The starting design is an antibody Fv modelled against a DUF7344 domain-containing protein from Haladaptatus; the target sequence may represent just one domain of it.

Target: MFEILAEPRRRFVLSHLHERSKPIAIADLIREISADQHELAKNEVPEGMLKQETITFHHCHLPKLEGANLVTINADRNTVMATETLQSIEQFLAIAAEIEQ

Starting design: VH: EVQLQESGPSLVKPSQTLSLTCSVTGDPKSILYLSWIRKFPGNKLEYMGYIDSQGNTIYHPSLKSRISITRDTSKNQYYLQLNSVTTEDTATYYCASEDDDVWGAGTTVTVSS VL: DIVLTQSPATLSVTPGDSVSLSCRASQSVSSSLHWYQQKSHESPRLLIKYADTRLSGIPSRFSGSGSGTDFTLSINSVETEDFGMYFCQQDRRKQDTFGGGTKLEIK

Structure prediction before any mutation:
């Protein structure tokens, strides 16, 4: 768990997928994450950077998230969505923050 | 390539159940989830709910007690049932496959005695 | 529920004018904001997904921008075929919601 969350790109994935009930295209998600991570507008993400991020996501980040049962990948549609595990984790953290006060 | 068409009654009496069918032609296996949306007089849209390829459903909370979305994969049809209708359920009803960006033509239902 | 407030309610313009339509969310939807066009007696048509990504086949005069709570659909040099209703939609949360719409009409 903490190794999964140590990487900012994986935290951005979890944040983008939190509370979505529908799949998102992997290419759209990668562009969103790349823009957020580098504090750029989506149309300002250099294509070379996007190509490099795409390789890293397909070979590292998405497999790790899938292996931890945080996302489900549909290879035929090139889509990804959150699992119930991911949704429960984010809801628990939000509830815990409110109770602490 | 995927095409959707709504069908059902154009007039339903208050307190009855509204039943609509969405028929799918083209490549029905391409549908990951099928949604129902309605447009009220005055051009307000409401997302009613959906059914996914596994048969799981998500419904708008205000409709949850009286809505049912089902499917028949052998007929390539999806169904909407809305129980205990009132005149406020008068709307144009659409089925849509958002993954394919495809909408049916819509069917107008009037709830009136 | 996330409320989407569209403004103005009506835009009256002459073909060739450039316009901007606003959609404001009651809480952040990040970039999960989509724009639809609906002409009279037609089904809604998706124009822009994820705030700024134009769908294939949509003319380049349509563009979207924004993130968080403030979003804009821009139409550069309106054509006669563009008149109709425009809706924003969010799907950041389970309960998808639509804005109240903006009517684009000929002056």
């Amino acid at each position: 768990m903490f190794e999964i969350l140590a990487e900012p790109r994986r935290r951005f994935v979890l944040s983008h997928l939190h509370e979505r009930s529908k799949p998102i295209a992997i290419a759209d998600l990668i562009r969103e994450i790349s823009a957020d991570q580098h504090e750029l507008a989506k149309n300002e993400v250099p294509e070379g950077m996007l190509k490099q991020e795409t390789i890293t996501f397909h070979h590292c980040h998405l497999p790790k998230l899938e292996g931890a049962n945080l996302v489900t990948i549909n290879a035929d549609r090139n889509t990804v969505m959150a699992t119930e595990t991911l949704q429960s984790i984010e809801q628990f953290l939000a509830i815990a923050a409110e109770i602490e006060q | 390539e995927v095409q959707l068409q709504e069908s059902g009654p154009s007039l339903v009496k208050p307190s009855q159940t509204l039943s609509l069918t969405c028929s799918v032609t083209g490549d029905p296996k391409s549908i990951l989830y099928l949604s129902w949306i309605r447009k009220f007089p005055g051009n307000k849209l409401e997302y009613m709910g959906y059914i996914d390829s596994q048969g799981n459903t998500i419904y708008h909370p205000s409709l949850k007690s009286r809505i049912s979305i089902t499917r028949d994969t052998s007929k390539n049809q999806y169904y909407l049932q809305l129980n205990s209708v009132t005149t406020e359920d008068t709307a144009t009803y659409y089925c849509a496959s958002e993954d394919d960006d495809v909408w049916g033509a819509g069917t107008t239902v009037t709830v009136s005695s | 529920d996330i409320v989407l407030t569209q403004s103005p309610a009506t835009l009256s313009v002459t073909p060739g004018d450039s316009v901007s339509l606003s959609c404001r969310a009651s809480q952040s939807v990040s970039s999960s904001l989509h724009w639809y066009q609906q002409k009279s007696h037609e089904s809604p048509r998706l124009l822009i997904k994820y705030a700024d990504t134009r769908l294939s086949g949509i003319p380049s005069r349509f563009s979207g921008s924004g993130s968080g709570t403030d979003f804009t659909l821009s139409i550069n040099s309106v054509e006669t075929e563009d008149f109709g209703m425009y809706f924003c939609q969010q799907d950041r949360r389970k309960q998808d919601t639509f804005g109240g719409g903006t009517k684009l009409e000929i002056k």

All structures and effects on binding are computed estimates, and none has been tested experimentally. Numbering is sequential along each chain. Binder residues are marked heavy or light, and all others belong to the target.

The Fv sits over the target loop from His18 to Ala25 and its surroundings. Target Lys22 forms salt bridges with heavy Glu98 and light Asp96, while heavy Tyr33, Tyr47 and Tyr50 pack around it. Heavy Asp99 and Asp100 pair with target Arg77. Light Asp91 pairs with target Arg20, light Arg93 with Glu19, light Lys49 with Asp28 and light Asp52 with Lys42.

Round 1 makes heavy p.Tyr33Glu and light p.Lys49Glu. The variant looks like a worse binder than the starting design in the prediction, and it has no reliable pose. Heavy position 33, in CDR-H1, gives up the ring that lies against target Lys22 and Pro23. Light position 49, in the framework, turns acidic where it paired with target Asp28, which plausibly replaces attraction with repulsion.

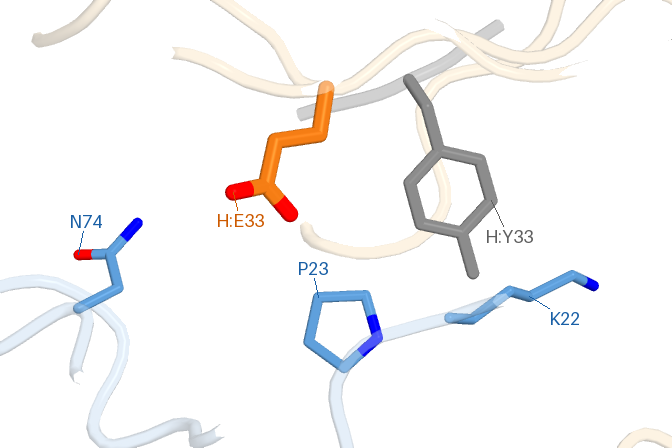
Heavy p.Tyr33Glu near target Lys22, Pro23 and Asn74, with the old side chain gray, the new one orange and target residues blue. These views use one predicted model apiece and draw its polar contacts as dashes; the text counts only contacts that most of the models share.

Round 2 makes light p.Lys49His and p.Arg92Glu. Predicted binding against the working design, still the starting sequence, is weaker. The model settles on no clear placement. Histidine is short and mostly neutral, an unlikely substitute in the salt bridge to target Asp28. Glutamate cannot donate the hydrogen bonds that light Arg92, in CDR-L3, offers the backbone of target Ser15 and His18.

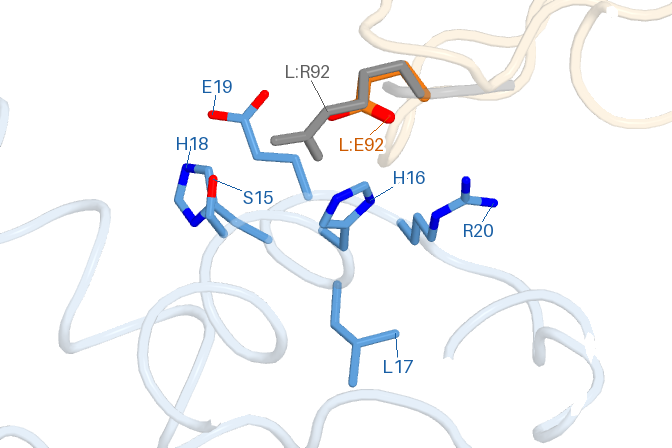
Light p.Arg92Glu beside target residues Ser15 to Arg20, with the variant laid onto the earlier design's pose.

Round 3 combines heavy p.Tyr33Lys and p.Ser35Leu with light p.Ser30Thr and p.Asp52Glu. The set is expected to weaken binding, and the pose is uncertain. Heavy Lys33 would put a positive charge beside target Lys22, and light Glu52 lengthens the acid that pairs with target Lys42. Heavy Ser35 and light Ser30 only graze target Lys22 and His16, respectively. The individual effects cannot be separated.

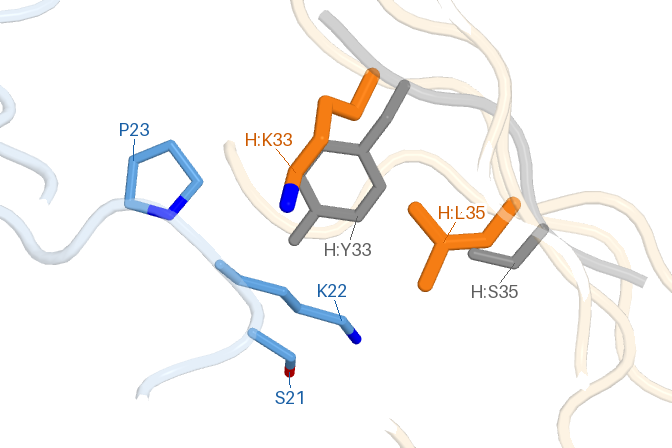
Heavy p.Tyr33Lys and p.Ser35Leu near target Ser21, Lys22 and Pro23.

Round 4 makes heavy p.Ile31Asn and light p.Ser32Asp. Honestly, the mutant looks like a large improvement in predicted binding. In CDR-L1, light Ser32's hydrogen bond to target Arg20 gives way to a salt bridge and packing from light Asp32, a natural match for arginine. Heavy Ile31 only brushes target Arg77, and its replacement holds no steady contact. The pose also shifts: heavy Pro28 takes over the backbone hydrogen bond to Arg77 from heavy Ser30, and heavy Glu98 packs against Lys22. The new charge pair is a plausible contributor, though it is not tested alone. Both mutations enter the working design.

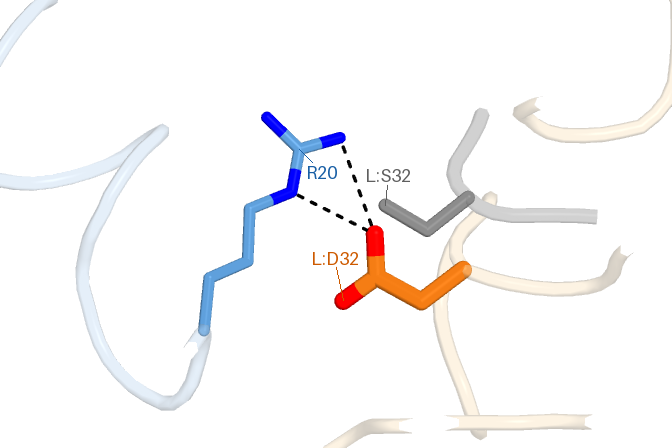
Light p.Ser32Asp beside target Arg20.

Round 5 makes heavy p.Tyr33Trp and light p.Gln95His. With these, predicted affinity slips. In the working design, heavy Tyr33 hydrogen-bonds to the backbone of target Ser21 and lies across Ser21, Lys22, Pro23 and Met81. Tryptophan here keeps only Lys22 and Pro23, and heavy Tyr47 and Glu98 stop packing against Lys22. Light position 95 has no steady contact either way. The larger ring seems to seat less well in this background.

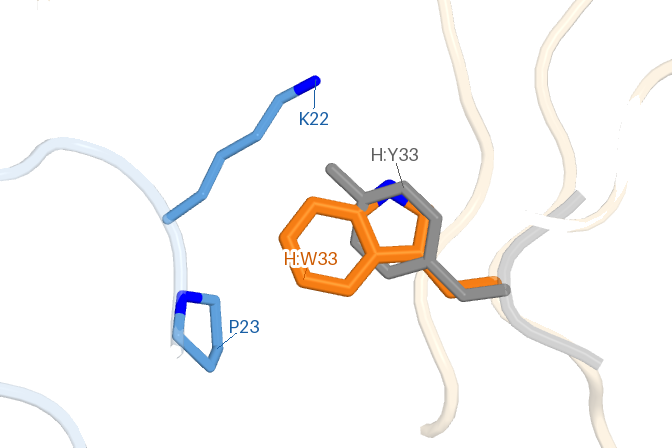
Heavy p.Tyr33Trp near target Lys22 and Pro23, with the old binder laid onto the new pose.

Round 6 makes heavy p.Pro28Asp, p.Lys29Tyr, p.Tyr50Asn and p.Asp100Tyr. The model rates this variant a far worse binder than the working design and cannot place it with confidence. Heavy Asp100, in CDR-H3, gives up the charge that pairs with target Arg77. Heavy Pro28, whose backbone bonds to Arg77, and heavy Lys29, which rests on Asp76, change too, so disruption around that target loop is a reasonable guess. Heavy Tyr50 has only a glancing contact with Ser21 beforehand.

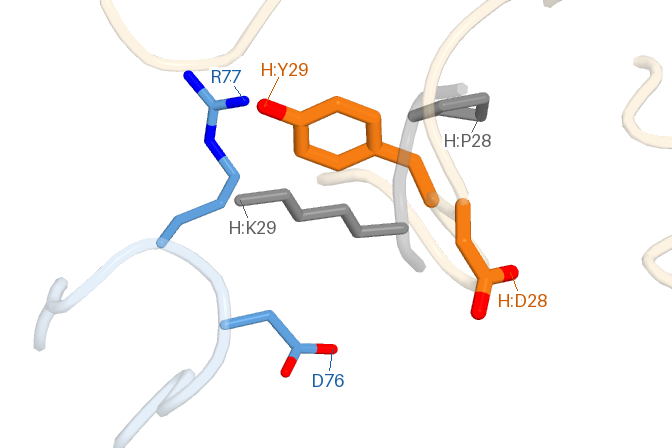
Heavy p.Lys29Tyr and p.Pro28Asp near target Asp76 and Arg77.

Round 7 makes heavy p.Glu98Lys and light p.Arg92Tyr. Against the working design, predicted binding is much weaker. Heavy Lys98, in CDR-H3, still touches target Lys22, but like charges replace the salt bridge, and light Asp91 loses its own bridge to Lys22. Light Tyr92 keeps a hydrogen bond and packing with target Glu19 in place of the arginine's salt bridge. Losing charge pairs at both sites probably explains the drop.

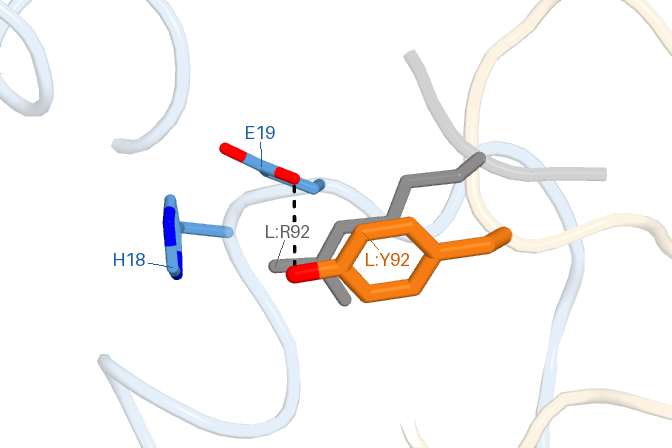
Light p.Arg92Tyr near target His18 and Glu19.

Round 8 makes light p.Asp52Pro and p.Asp96Glu. The pair is expected to weaken binding severely, and no dependable pose emerges. Proline removes the acid that meets target Lys42 and may constrain CDR-L2. Light Glu96 keeps its charge but is longer, which may not fit the crowded site around target Lys22. Either could be responsible.

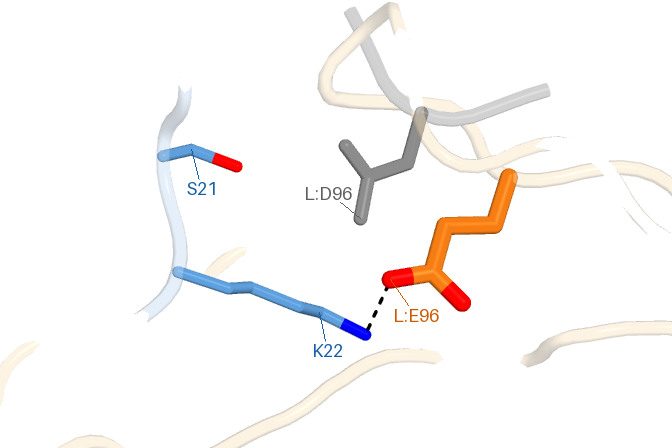
Light p.Asp96Glu near target Ser21 and Lys22.

Round 9 combines heavy p.Glu98Asp with light p.Asp91Ser, p.Arg92Lys and p.Asp96Asn. The mutant looks like a big step backward in predicted binding, with its placement unresolved. Light Asp91 and Asp96, both paired with target Lys22, become neutral, and heavy Glu98, also paired with it, is shortened. Light Lys92 retains the charge that faced target Glu19. Dismantling the acidic pocket around Lys22 is the likeliest cause.

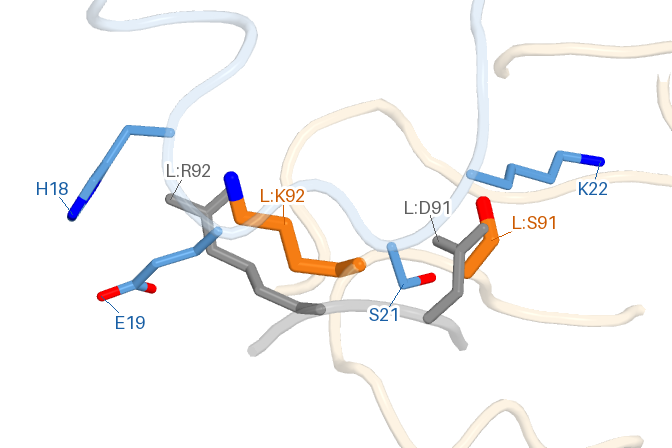
Light p.Asp91Ser and p.Arg92Lys near target His18, Glu19, Ser21 and Lys22.

Round 10 combines heavy p.Leu32Met, p.Tyr33Ala and p.Asp99Lys with light p.Asp52Pro. Computed affinity falls steeply, and the model finds no trustworthy pose. Heavy Ala33 is too small to cover target Ser21, Lys22, Pro23 and Met81. Heavy Lys99 brings a positive charge to a position that packed against target Arg77, which heavy Leu32 only skims. Light Pro52 again removes the partner for Lys42. Several of these losses may add up.

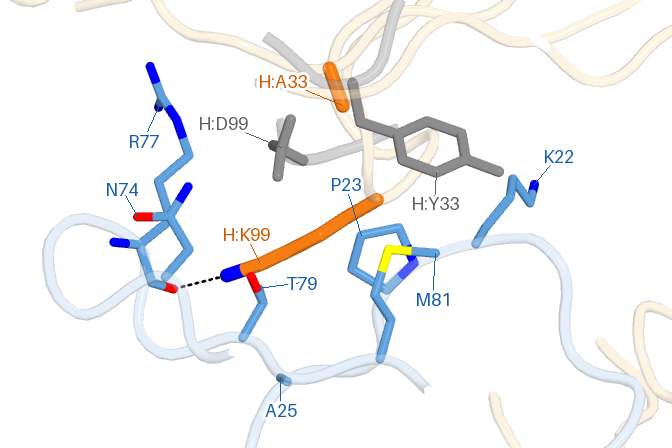
Heavy p.Asp99Lys and p.Tyr33Ala near target Lys22, Pro23, Ala25, Arg77 and Met81.

Round 11 makes heavy p.Lys29Ile, p.Tyr33Trp, p.Asp99Val and p.Asp101Phe. The variant is predicted to be a better binder than the working design. The pose shifts, and heavy Trp33 now covers target Ser21, Lys22, Pro23 and Met81, though without tyrosine's hydrogen bond. Heavy position 99 leaves Arg77, and its valine settles against Pro23 and Ala25, nonpolar residues that suit it. Heavy Asp27, Asn31 and Leu32 take up Arg77. Heavy Ile29 drops the contact with Asp76 and, like heavy Phe101, has no steady partner. Compared with round 5, tryptophan's fit appears to depend on the accompanying changes. All four mutations are carried forward.

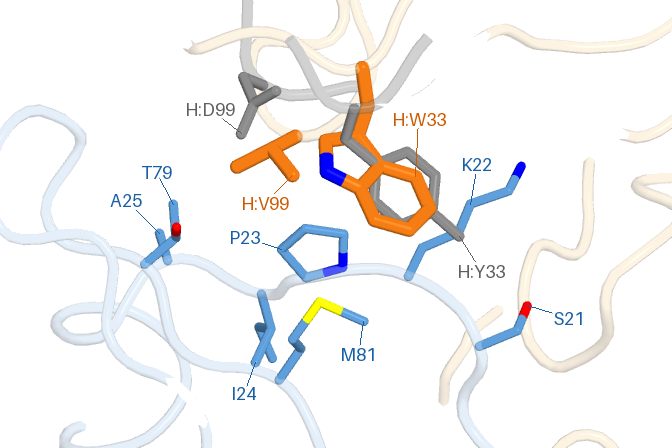
Heavy p.Tyr33Trp and p.Asp99Val near target Ser21 to Ala25, Thr79 and Met81.

Round 12 combines heavy p.Trp33Tyr with light p.Asp32Tyr, p.Tyr50Trp and p.Arg92His. Relative to the working design, modelled binding is far weaker. The restored heavy Tyr33 reaches only target Pro23. Light Tyr32 trades the Arg20 salt bridge for hydrogen bonds to His16 and packing on His16 and Arg20. Light His92 loses arginine's hydrogen bonds to the backbone of His16 and His18, while light Trp50 extends to Glu32. The new contacts apparently do not repay the losses, even with light Asp91 now pairing with Arg20.

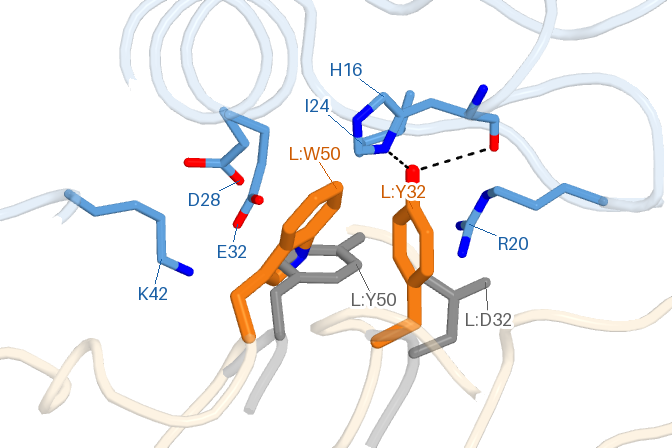
Light p.Tyr50Trp and p.Asp32Tyr near target His16, Arg20, Ile24, Asp28, Glu32 and Lys42.

Round 13 makes heavy p.Thr57Ala and light p.Thr53Val. These are expected to improve binding. Light Thr53, in CDR-L2, scarcely reaches target Lys42, whereas valine packs against both Arg31 and Lys42, whose long carbon stems can accept a nonpolar neighbor. Light Asp52 also gains a hydrogen bond to the Lys42 backbone. Heavy position 57 has no steady contact before or after, so valine is the more visible explanation, although it is not isolated. Both join the working design.

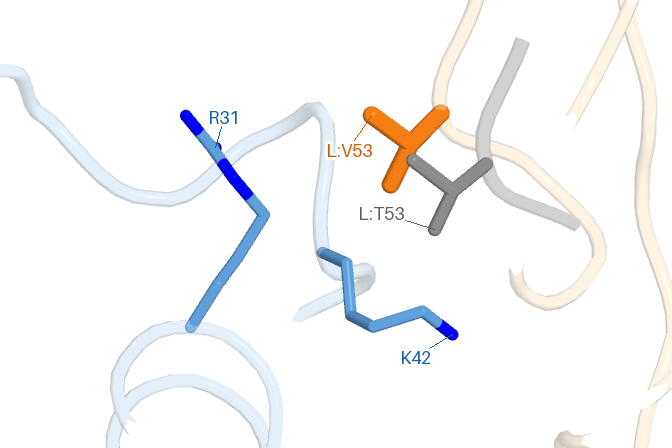
Light p.Thr53Val near target Arg31 and Lys42.

Round 14 combines heavy p.Val99Thr with light p.Tyr50Trp, p.Val53Asp and p.Arg92His. Honestly, the prediction looks like a step backward for binding. Heavy Thr99 keeps target Pro23 but loses Ala25 and Thr79. Light Asp53 gives up valine's packing and sits near the like-charged target Asp28. Light His92 swaps its backbone partners for Glu19, and light Arg93 loses its salt bridge there. Light Trp50 adds packing on Arg20 and a hydrogen bond to Asp28, seemingly too little to compensate.

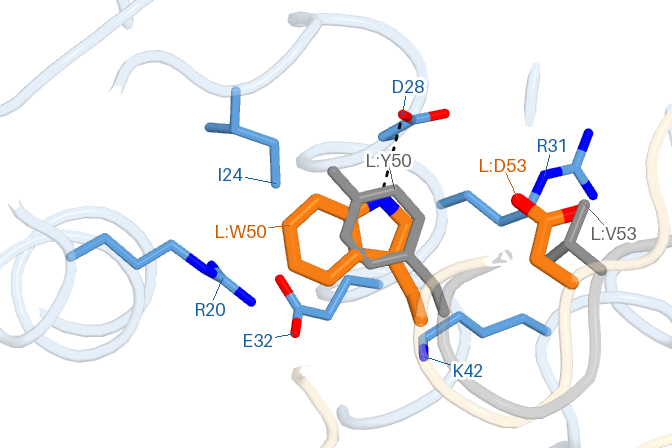
Light p.Tyr50Trp and p.Val53Asp near target Arg20, Ile24, Asp28, Arg31, Glu32 and Lys42.

Round 15 makes heavy p.Ser97Leu and light p.Ser31Asp. Predicted affinity is essentially preserved. Light Ser31, in CDR-L1, lightly touches target Glu32 and Lys42. Aspartate forms a salt bridge with the lysine but also approaches the glutamate, so attraction and repulsion may cancel. Heavy position 97 loses only a marginal contact with Arg77. Neither mutation is kept.

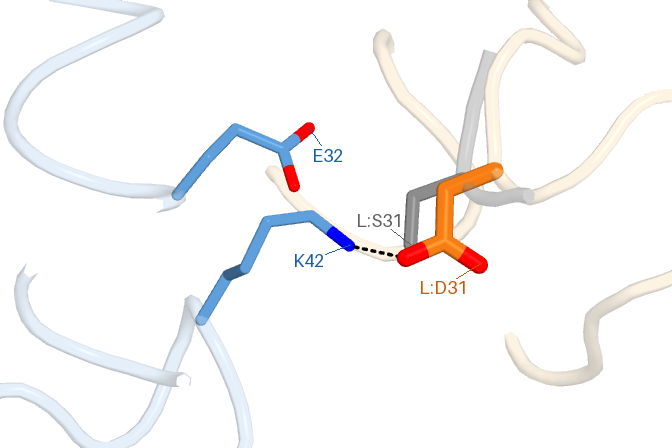
Light p.Ser31Asp near target Glu32 and Lys42.

Round 16 combines heavy p.Asn31Trp, p.Trp33Phe and p.Glu98Gln with light p.Lys49Tyr. In the model, this looks like a much worse binder than the working design. Heavy Gln98 and light Tyr49 still touch target Lys22 and Asp28, respectively, but neither can form the former salt bridge. Heavy Phe33 loses Ser21, and heavy Tyr47 loses its hydrogen bond to Lys22. Heavy Trp31 adds packing against Asp76. The result suggests that shape alone cannot stand in for these charges.

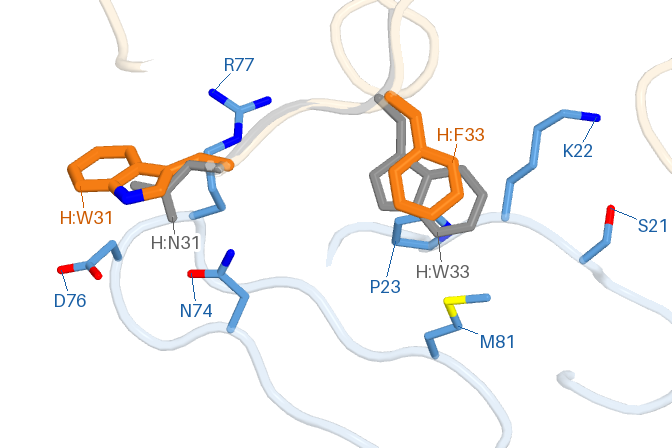
Heavy p.Trp33Phe and p.Asn31Trp near target Ser21, Lys22, Pro23, Asp76, Arg77 and Met81.

Round 17 makes heavy p.Ser53Asp and p.Gln54Lys. Predicted binding against the working design is about equivalent. Neither CDR-H2 position has a steady contact beforehand, and afterward heavy Asp53 merely grazes target Asn74. Elsewhere, light Asp91 gains a salt bridge to Arg20 and light Arg92 no longer crowds that arginine, yet the contacts do not explain why no benefit follows. The working design stays unchanged.

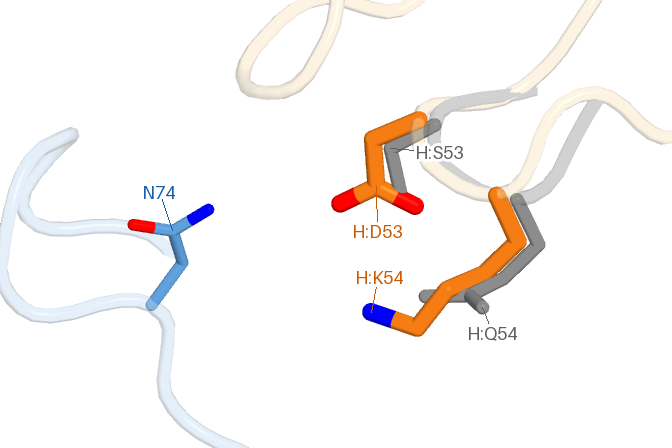
Heavy p.Ser53Asp and p.Gln54Lys near target Asn74.

The best design is the one from round 13, with a confidently modelled interface and far better predicted binding than the start. It carries heavy p.Lys29Ile, p.Ile31Asn, p.Tyr33Trp, p.Thr57Ala, p.Asp99Val and p.Asp101Phe, plus light p.Ser32Asp and p.Thr53Val.

Final design: VH: EVQLQESGPSLVKPSQTLSLTCSVTGDPISNLWLSWIRKFPGNKLEYMGYIDSQGNAIYHPSLKSRISITRDTSKNQYYLQLNSVTTEDTATYYCASEVDFVWGAGTTVTVSS VL: DIVLTQSPATLSVTPGDSVSLSCRASQSVSSDLHWYQQKSHESPRLLIKYADVRLSGIPSRFSGSGSGTDFTLSINSVETEDFGMYFCQQDRRKQDTFGGGTKLEIK

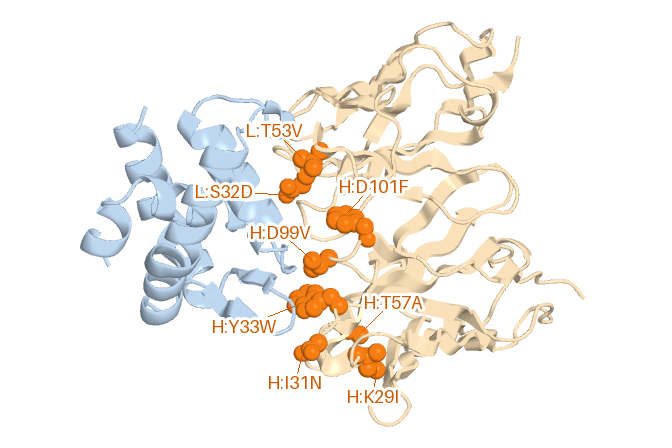
The whole final complex, with the target pale blue, the binder pale orange and side chains that differ from the start shown as orange spheres.

Since every round changes several residues, the lessons for individual positions are inferences. The predictions favor a binder that meets this target's charges with opposite ones. Target Lys22 takes acids at heavy 98 and light 96, with heavy Tyr47 and Tyr50 alongside. Acids also suit heavy 27 and 100 for Arg77, light 32 for Arg20, and light 52 for Lys42. Light Lys49 pairs with target Asp28, light Arg93 with Glu19, and light Arg92 donates hydrogen bonds to the backbone of His16 and His18.

Between these charges, the predictions favor fitted packing. Heavy 33 wants a large aromatic over target Ser21, Lys22, Pro23 and Met81, with tryptophan suiting the final pose. Valine fits at heavy 99 against Pro23, Ala25 and Thr79, and at light 53 against Arg31 and Lys42, while light Tyr50 covers Ile24 and Asp28. The predictions argue against neutralizing or reversing the acids around Lys22, putting a small or charged residue at heavy 33, placing proline at light 52, bringing an acid close to Asp28, or trading salt bridges for extra aromatic bulk.